Edits to a nanobody against the copper chaperone PCu(A)C

The target is the copper chaperone PCu(A)C from Aquabacterium: MRRHHIAFSIALGLSFSAHAGSGHSHGDAHAVKALHGGVVSEAKHLTFELVPHTDNVTLHVRDHGQPVRAEGGSARLTLLSGAAKSSLDLRPSGVGQLSAPLQQPIAAGSKVVALVKLPGKSPTQVRFAIK

The starting nanobody, numbered sequentially like the target, is: EVQLVESGGGQVETGGSLRLSCQASGSLSSITFIAWFRQRPGKEREFVATIWILDSSTTYGSSVKGRFTISRDNAKSTVYLQMNSLKPEDTAVYYCYAVWSGSNSWGQGTQVTVSS

A model of the two together, with the target as the first chain:
Amino acid sequence: MRRHHIAFSIALGLSFSAHAGSGHSHGDAHAVKALHGGVVSEAKHLTFELVPHTDNVTLHVRDHGQPVRAEGGSARLTLLSGAAKSSLDLRPSGVGQLSAPLQQPIAAGSKVVALVKLPGKSPTQVRFAIK
Amino acid sequence: EVQLVESGGGQVETGGSLRLSCQASGSLSSITFIAWFRQRPGKEREFVATIWILDSSTTYGSSVKGRFTISRDNAKSTVYLQMNSLKPEDTAVYYCYAVWSGSNSWGQGTQVTVSS
């Protein structure tokens, strides 16, 4: 039996609002919770949830709680792990989501900067801290 | 749910070639990408190649670039991995992997053995 570490259930992670979590904002009681077990970050009225599976990474995008139309969109992730830097292009993979295969798992402690381009919306940059 | 069945594995001498097949249930058009991964004895699974179904663009792991080619046949709902110039370090179980709307699945794997 081969081990497939794909995950159904993921790092539930430490869901934290990466957006300015240290900033000071008043951890609003309306902070958005992860719906897919990923790391959540908000920008420009959009909610972004990055889910680093073992063999793929998926970015979910919601606008006021509703998955956005991802067709025609794209996202570029810049992955920072210690001194290492790499990038990865995500493409639409379903309603409200973009994905790509991973050449290697994203290490705990990595920082991710996503530049997200969606039809009808301004390019949006968001940041995630992987736990 | 997309189901994947690999075939085409076997034993081949160094320098030889094999073509692996990954047949998907249903149309490929519902799939975002299909990728090949492999697991060498005692090692973690590693990326080999990807084909994005919408535009057929491809990406390869550095250890196989120039030797392996991923392609597809929509009519047969099949993705292929042509492996040329095989080396003993290519010995592994090769897995097909698909991602589609909200989900993903693995095939059962096919063994490739490259003898000296």

Every statement about binding comes from a computed assessment of a predicted structure, and nothing is measured.

Round 1 changes Thr50 to Ile and Asp55 to Tyr in the binder's CDR2. Thr50 rests against target Pro101, and Asp55 forms a salt bridge with target Arg91. The pair ranks worse than the starting sequence, which remains the working design. The variant cannot be placed reliably on the target. Losing the charge pair may contribute, but the two effects cannot be separated.

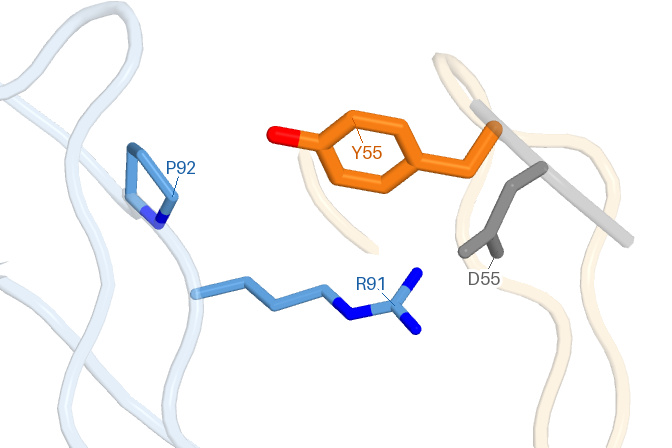
Binder Asp55 to Tyr beside target Arg91 and Pro92, with the old side chain gray, the new one orange and target residues blue. In every panel, a dashed line is a polar contact in that particular model; the description keeps to bonds found in a majority of the models.

Round 2 changes binder Tyr97 to Leu in CDR3. The tyrosine lies against target Asp55 and hydrogen-bonds to target Asn56. The edit is predicted to be harmless but brings no gain and is not kept. Leucine only grazes both residues, which suggests that the ring and its hydrogen bond are dispensable.

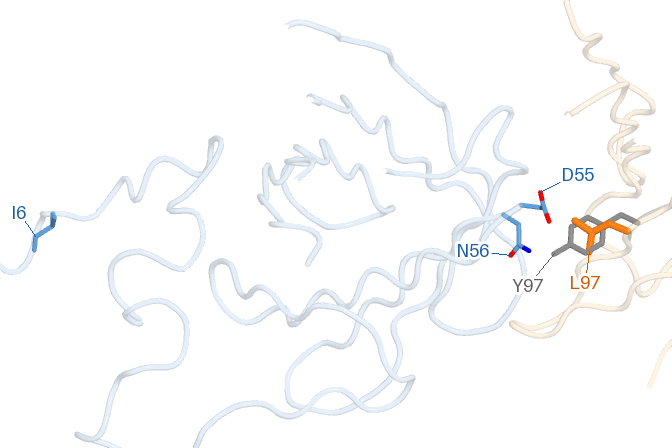
Binder Tyr97 to Leu, with target Asp55 and Asn56.

Round 3 changes the same residue, Tyr97 to Gln, again opposite target Asp55 and Asn56. This is computed to be unfavorable and is dropped. No dependable binding mode emerges. Since leucine is tolerated, the position may need hydrophobic bulk that a polar amide lacks.

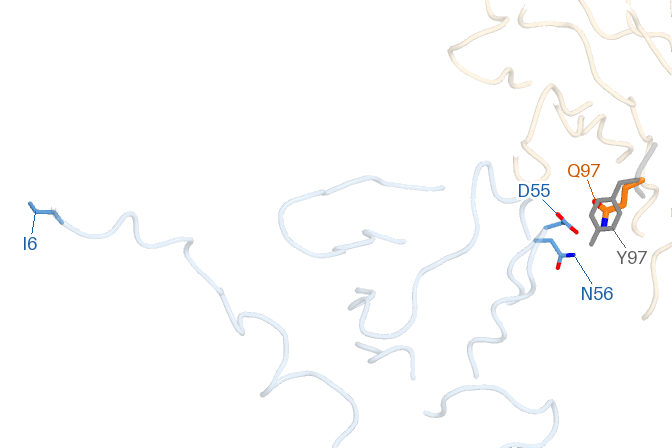
Binder Tyr97 to Gln, with target Asp55 and Asn56.

Round 4 changes binder Asp55 to Phe, replacing the salt-bridge partner of target Arg91. The edit is expected to reduce affinity, so aspartate stays. The new contacts are uncertain, but a neutral ring probably cannot replace the attraction between carboxylate and arginine.

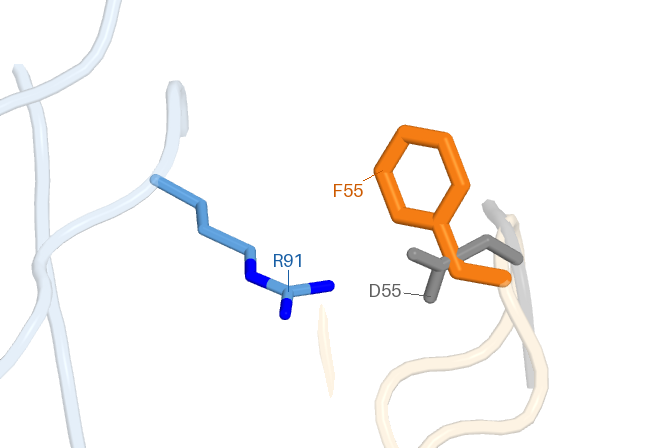
Binder Asp55 to Phe, with target Arg91.

Round 5 changes binder Phe33 to Met in CDR1, where the ring covers target Ser99, Ala100 and Pro101. The variant ranks worse and is set aside. Its position on the target is unresolved. Flexible methionine may cover this stretch of strand less well than a flat, rigid ring.

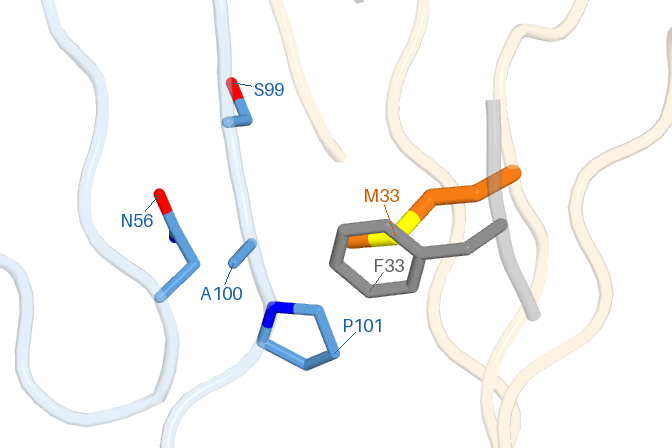
Binder Phe33 to Met, with target Ser99, Ala100 and Pro101.

Round 6 combines Thr32 to Phe in the binder's CDR1 with Val99 to Ile in CDR3. Thr32 sits against target Ser93, while Val99 lightly brushes target Asn56, Ser93 and Ser99. Together the edits are predicted to be harmful, and the working design is unchanged. The modelled complex is unreliable. Both side chains grow, so crowding is plausible, but this round alone cannot assign it to either.

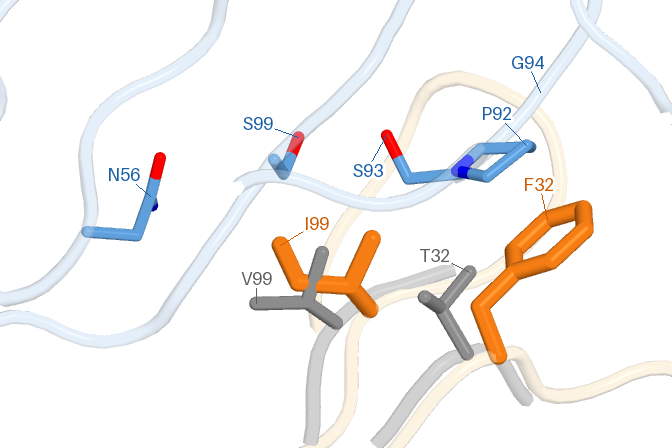
Binder Thr32 to Phe and Val99 to Ile, with target Asn56, Pro92, Ser93 and Ser99.

Round 7 changes binder Asp55 to Trp at the salt bridge with target Arg91. The result is computed to be unfavorable, and the edit is discarded. No clear placement is found. All three aromatic replacements remove the charge and add bulk, and either change could be the cost.

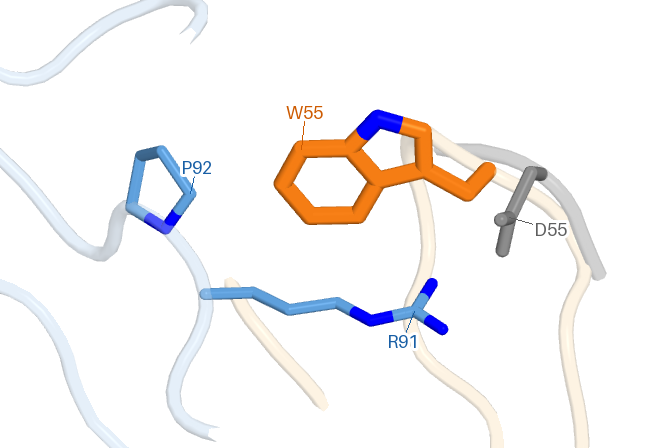
Binder Asp55 to Trp, with target Arg91 and Pro92.

Round 8 changes Ser101 to Leu and Gly102 to Tyr in the binder's CDR3. Ser101 shares a backbone hydrogen bond with target Ser93, and Gly102 just reaches target Ser93 and Gln97. The pair ranks worse and is not kept. Its contacts cannot be read with confidence. One or both larger residues may disturb the loop shape that brings the backbones together.

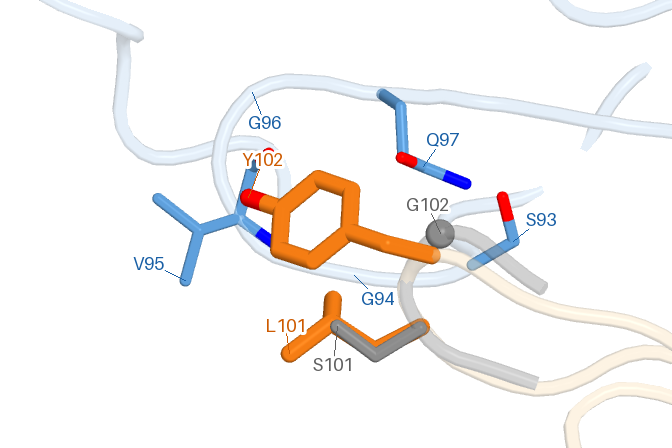
Binder Ser101 to Leu and Gly102 to Tyr, overlaid on the earlier pose, with target Ser93 through Gln97.

Round 9 changes binder Trp100 to Tyr, at a CDR3 position in marginal contact with target Ser93. The edit is predicted to be helpful and enters the working design. Tyrosine touches Ser93 just as faintly, so its contacts do not explain the gain.

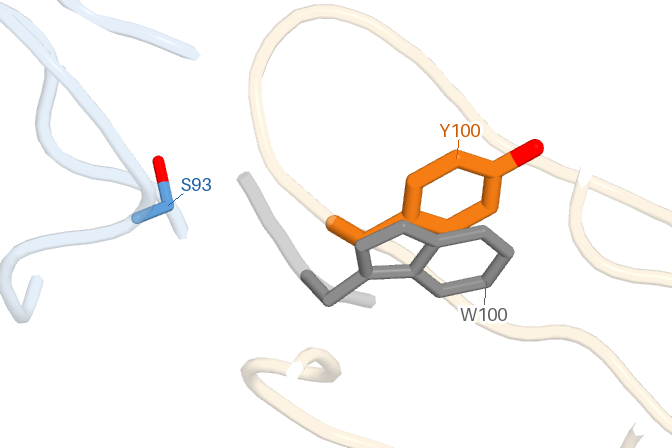
Binder Trp100 to Tyr, with target Ser93.

Round 10 changes binder Thr50 to Lys and Tyr100 to Phe. The threonine meets target Pro101, and the tyrosine skims target Ser93. This variant ranks far worse than the working design and is dropped. It has no trustworthy placement. A long, charged lysine may suit the nonpolar proline ring poorly, although loss of the tyrosine hydroxyl could also matter.

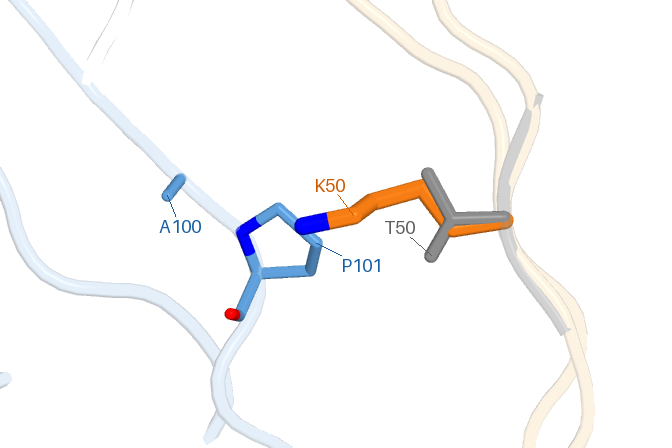
Binder Thr50 to Lys, overlaid on the earlier pose, with target Ala100 and Pro101.

Round 11 changes binder Gly102 to Ile, where glycine makes slight contact with target Ser93 and Gln97. The edit is expected to reduce affinity sharply, and glycine stays. The binding mode is again uncertain. As with tyrosine here, the loop may lack room for a side chain or need backbone angles that favor glycine.

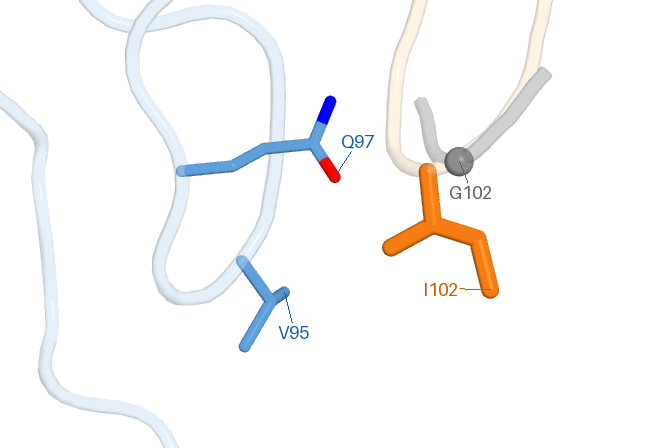
Binder Gly102 to Ile, with target Val95 and Gln97.

Round 12 changes binder Phe33 to Ser. In the working design, the ring now lies on target Ala100 and Pro101. The edit is computed to be strongly unfavorable and is rejected. No reliable contacts can be assigned, but a small polar residue would probably leave this nonpolar patch uncovered.

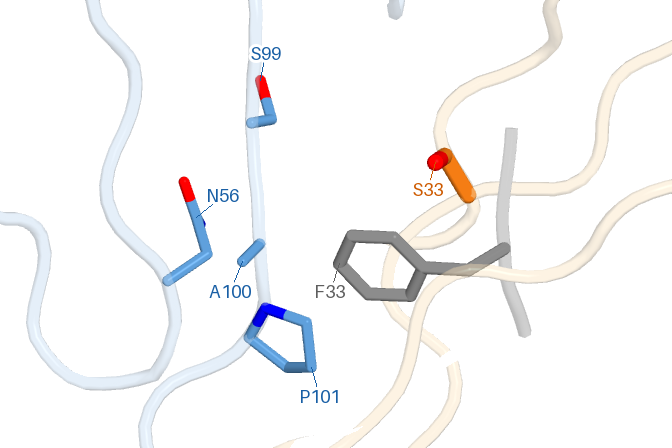
Binder Phe33 to Ser, with target Ser99, Ala100 and Pro101.

Round 13 repeats binder Phe33 to Met, now with Tyr100 present, replacing the ring over target Ala100 and Pro101. It ranks far worse, so phenylalanine is retained. The complex is once more poorly defined. Taken together, the edits here suggest that ring shape matters as well as hydrophobicity.

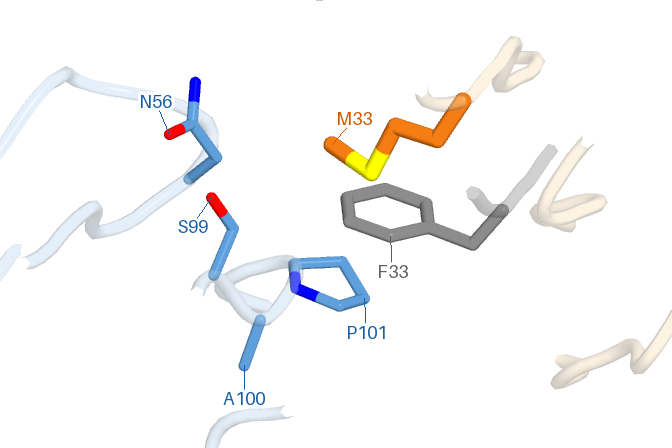
Binder Phe33 to Met, with target Asn56, Ser99, Ala100 and Pro101.

Round 14 changes binder Val99 to Ile on its own. The valine at this stage rests against target Asn56. The edit is expected to enhance affinity greatly and is carried forward. Isoleucine keeps the Asn56 contact, while binder Thr32 gains a hydrogen bond to the backbone of target Pro92, and binder Gly102 gains a backbone-to-backbone bond with target Ser93. The extra carbon may help seat both loops against the target strand. This points to Phe32 as the likelier problem in round 6, although binder position 100 also differs between the rounds.

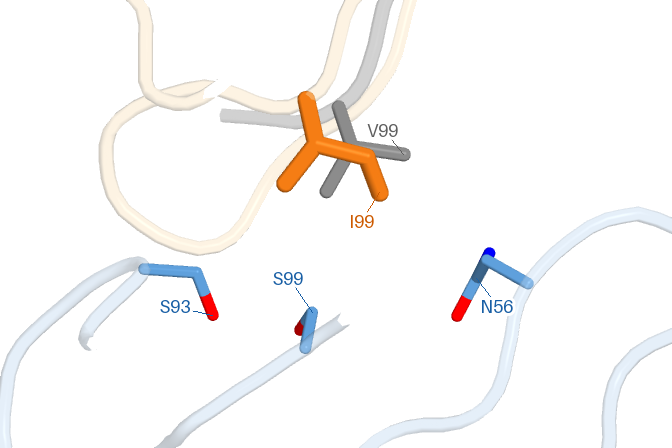
Binder Val99 to Ile, with target Asn56, Ser93 and Ser99.

Round 15 changes binder Leu54 to Glu in CDR2 and Tyr97 to Phe in CDR3. Leu54 has no consistent target contact, whereas Tyr97 touches target Asp55 and hydrogen-bonds to target Asn56. The pair ranks better, and both edits join the working design. Glu54 forms a salt bridge with target Arg91, and Phe97 lies against Asn56 without the hydrogen bond. Binder Phe33 and Ile99 also pick up contact with target Ser99. The added charge pair and the retained hydrophobic ring are both plausible contributors, but neither edit is tested alone.

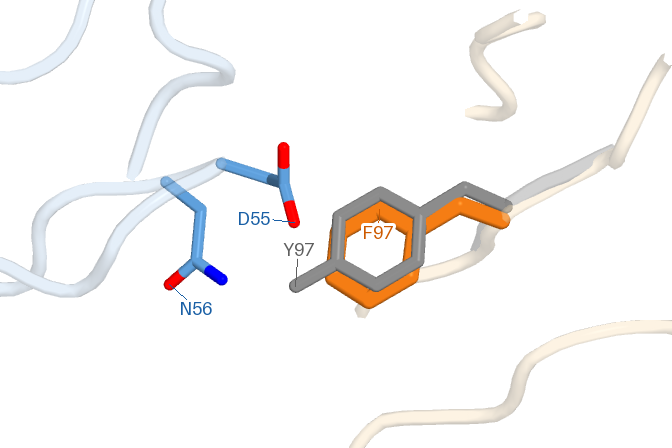
Binder Tyr97 to Phe, with target Asp55 and Asn56.

Round 16 changes binder Ile99 to Leu, where isoleucine contacts target Asn56 and Ser99. The edit is predicted to be harmful and is not adopted. Leucine keeps both contacts, but the hydrogen bonds gained in round 14 disappear, as does the contact between binder Phe33 and target Ser99. Isoleucine, larger than valine and branched closer to the backbone than leucine, seems best shaped to position the neighboring residues.

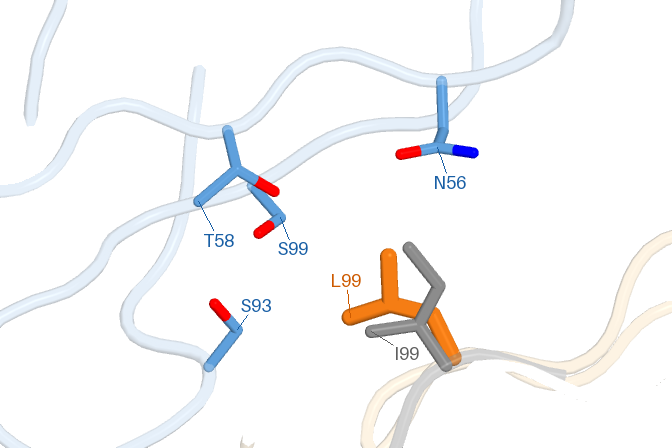
Binder Ile99 to Leu, with the old binder overlaid on the new pose beside target Asn56, Ser93 and Ser99.

The best design comes from round 15 and carries Leu54 to Glu, Tyr97 to Phe, Val99 to Ile and Trp100 to Tyr. It ranks far better than the start, and its interface is predicted with confidence.

Its sequence is: EVQLVESGGGQVETGGSLRLSCQASGSLSSITFIAWFRQRPGKEREFVATIWIEDSSTTYGSSVKGRFTISRDNAKSTVYLQMNSLKPEDTAVYYCFAIYSGSNSWGQGTQVTVSS

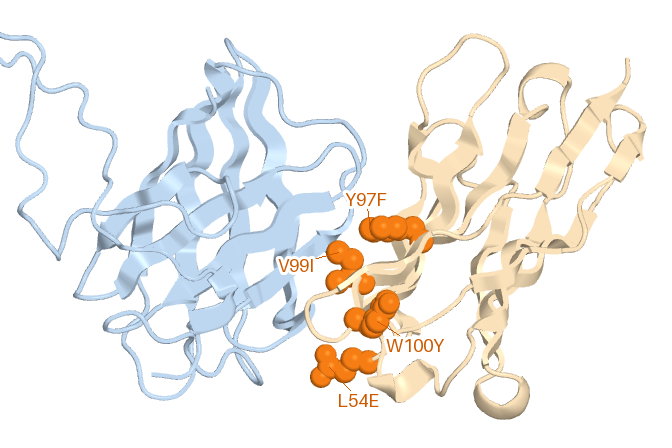
The final complex, with the target pale blue, the binder pale orange and side chains that differ from the start as orange spheres.

The predictions favor a binder that covers the target strand from Ser99 to Pro101 with aromatic rings. Binder Phe33 spans this stretch, with Phe47, Trp52 and the smaller Thr50 gathered around the proline. Target Arg91 appears best matched by acidic residues at binder positions 54 and 55, together with a hydrogen bond from Ser57. At target Pro92 and Ser93, the models favor the small binder residues Thr32 and Gly102, which bond to the target backbone. Near target Asn56 they favor a hydrophobic residue at binder position 97 and isoleucine at 99, while tyrosine outranks tryptophan at 100 for no evident reason. Target Asp55 is met by the unedited framework residues Phe37, Trp106 and the salt-bridging Arg45.

In the binder, the predictions disfavor methionine or serine at 33, aromatics at 55, glutamine at 97, leucine at 99 and bulk at 102. Larger residues at 32, 50 and 101 are also suspect, although they appear only in paired edits.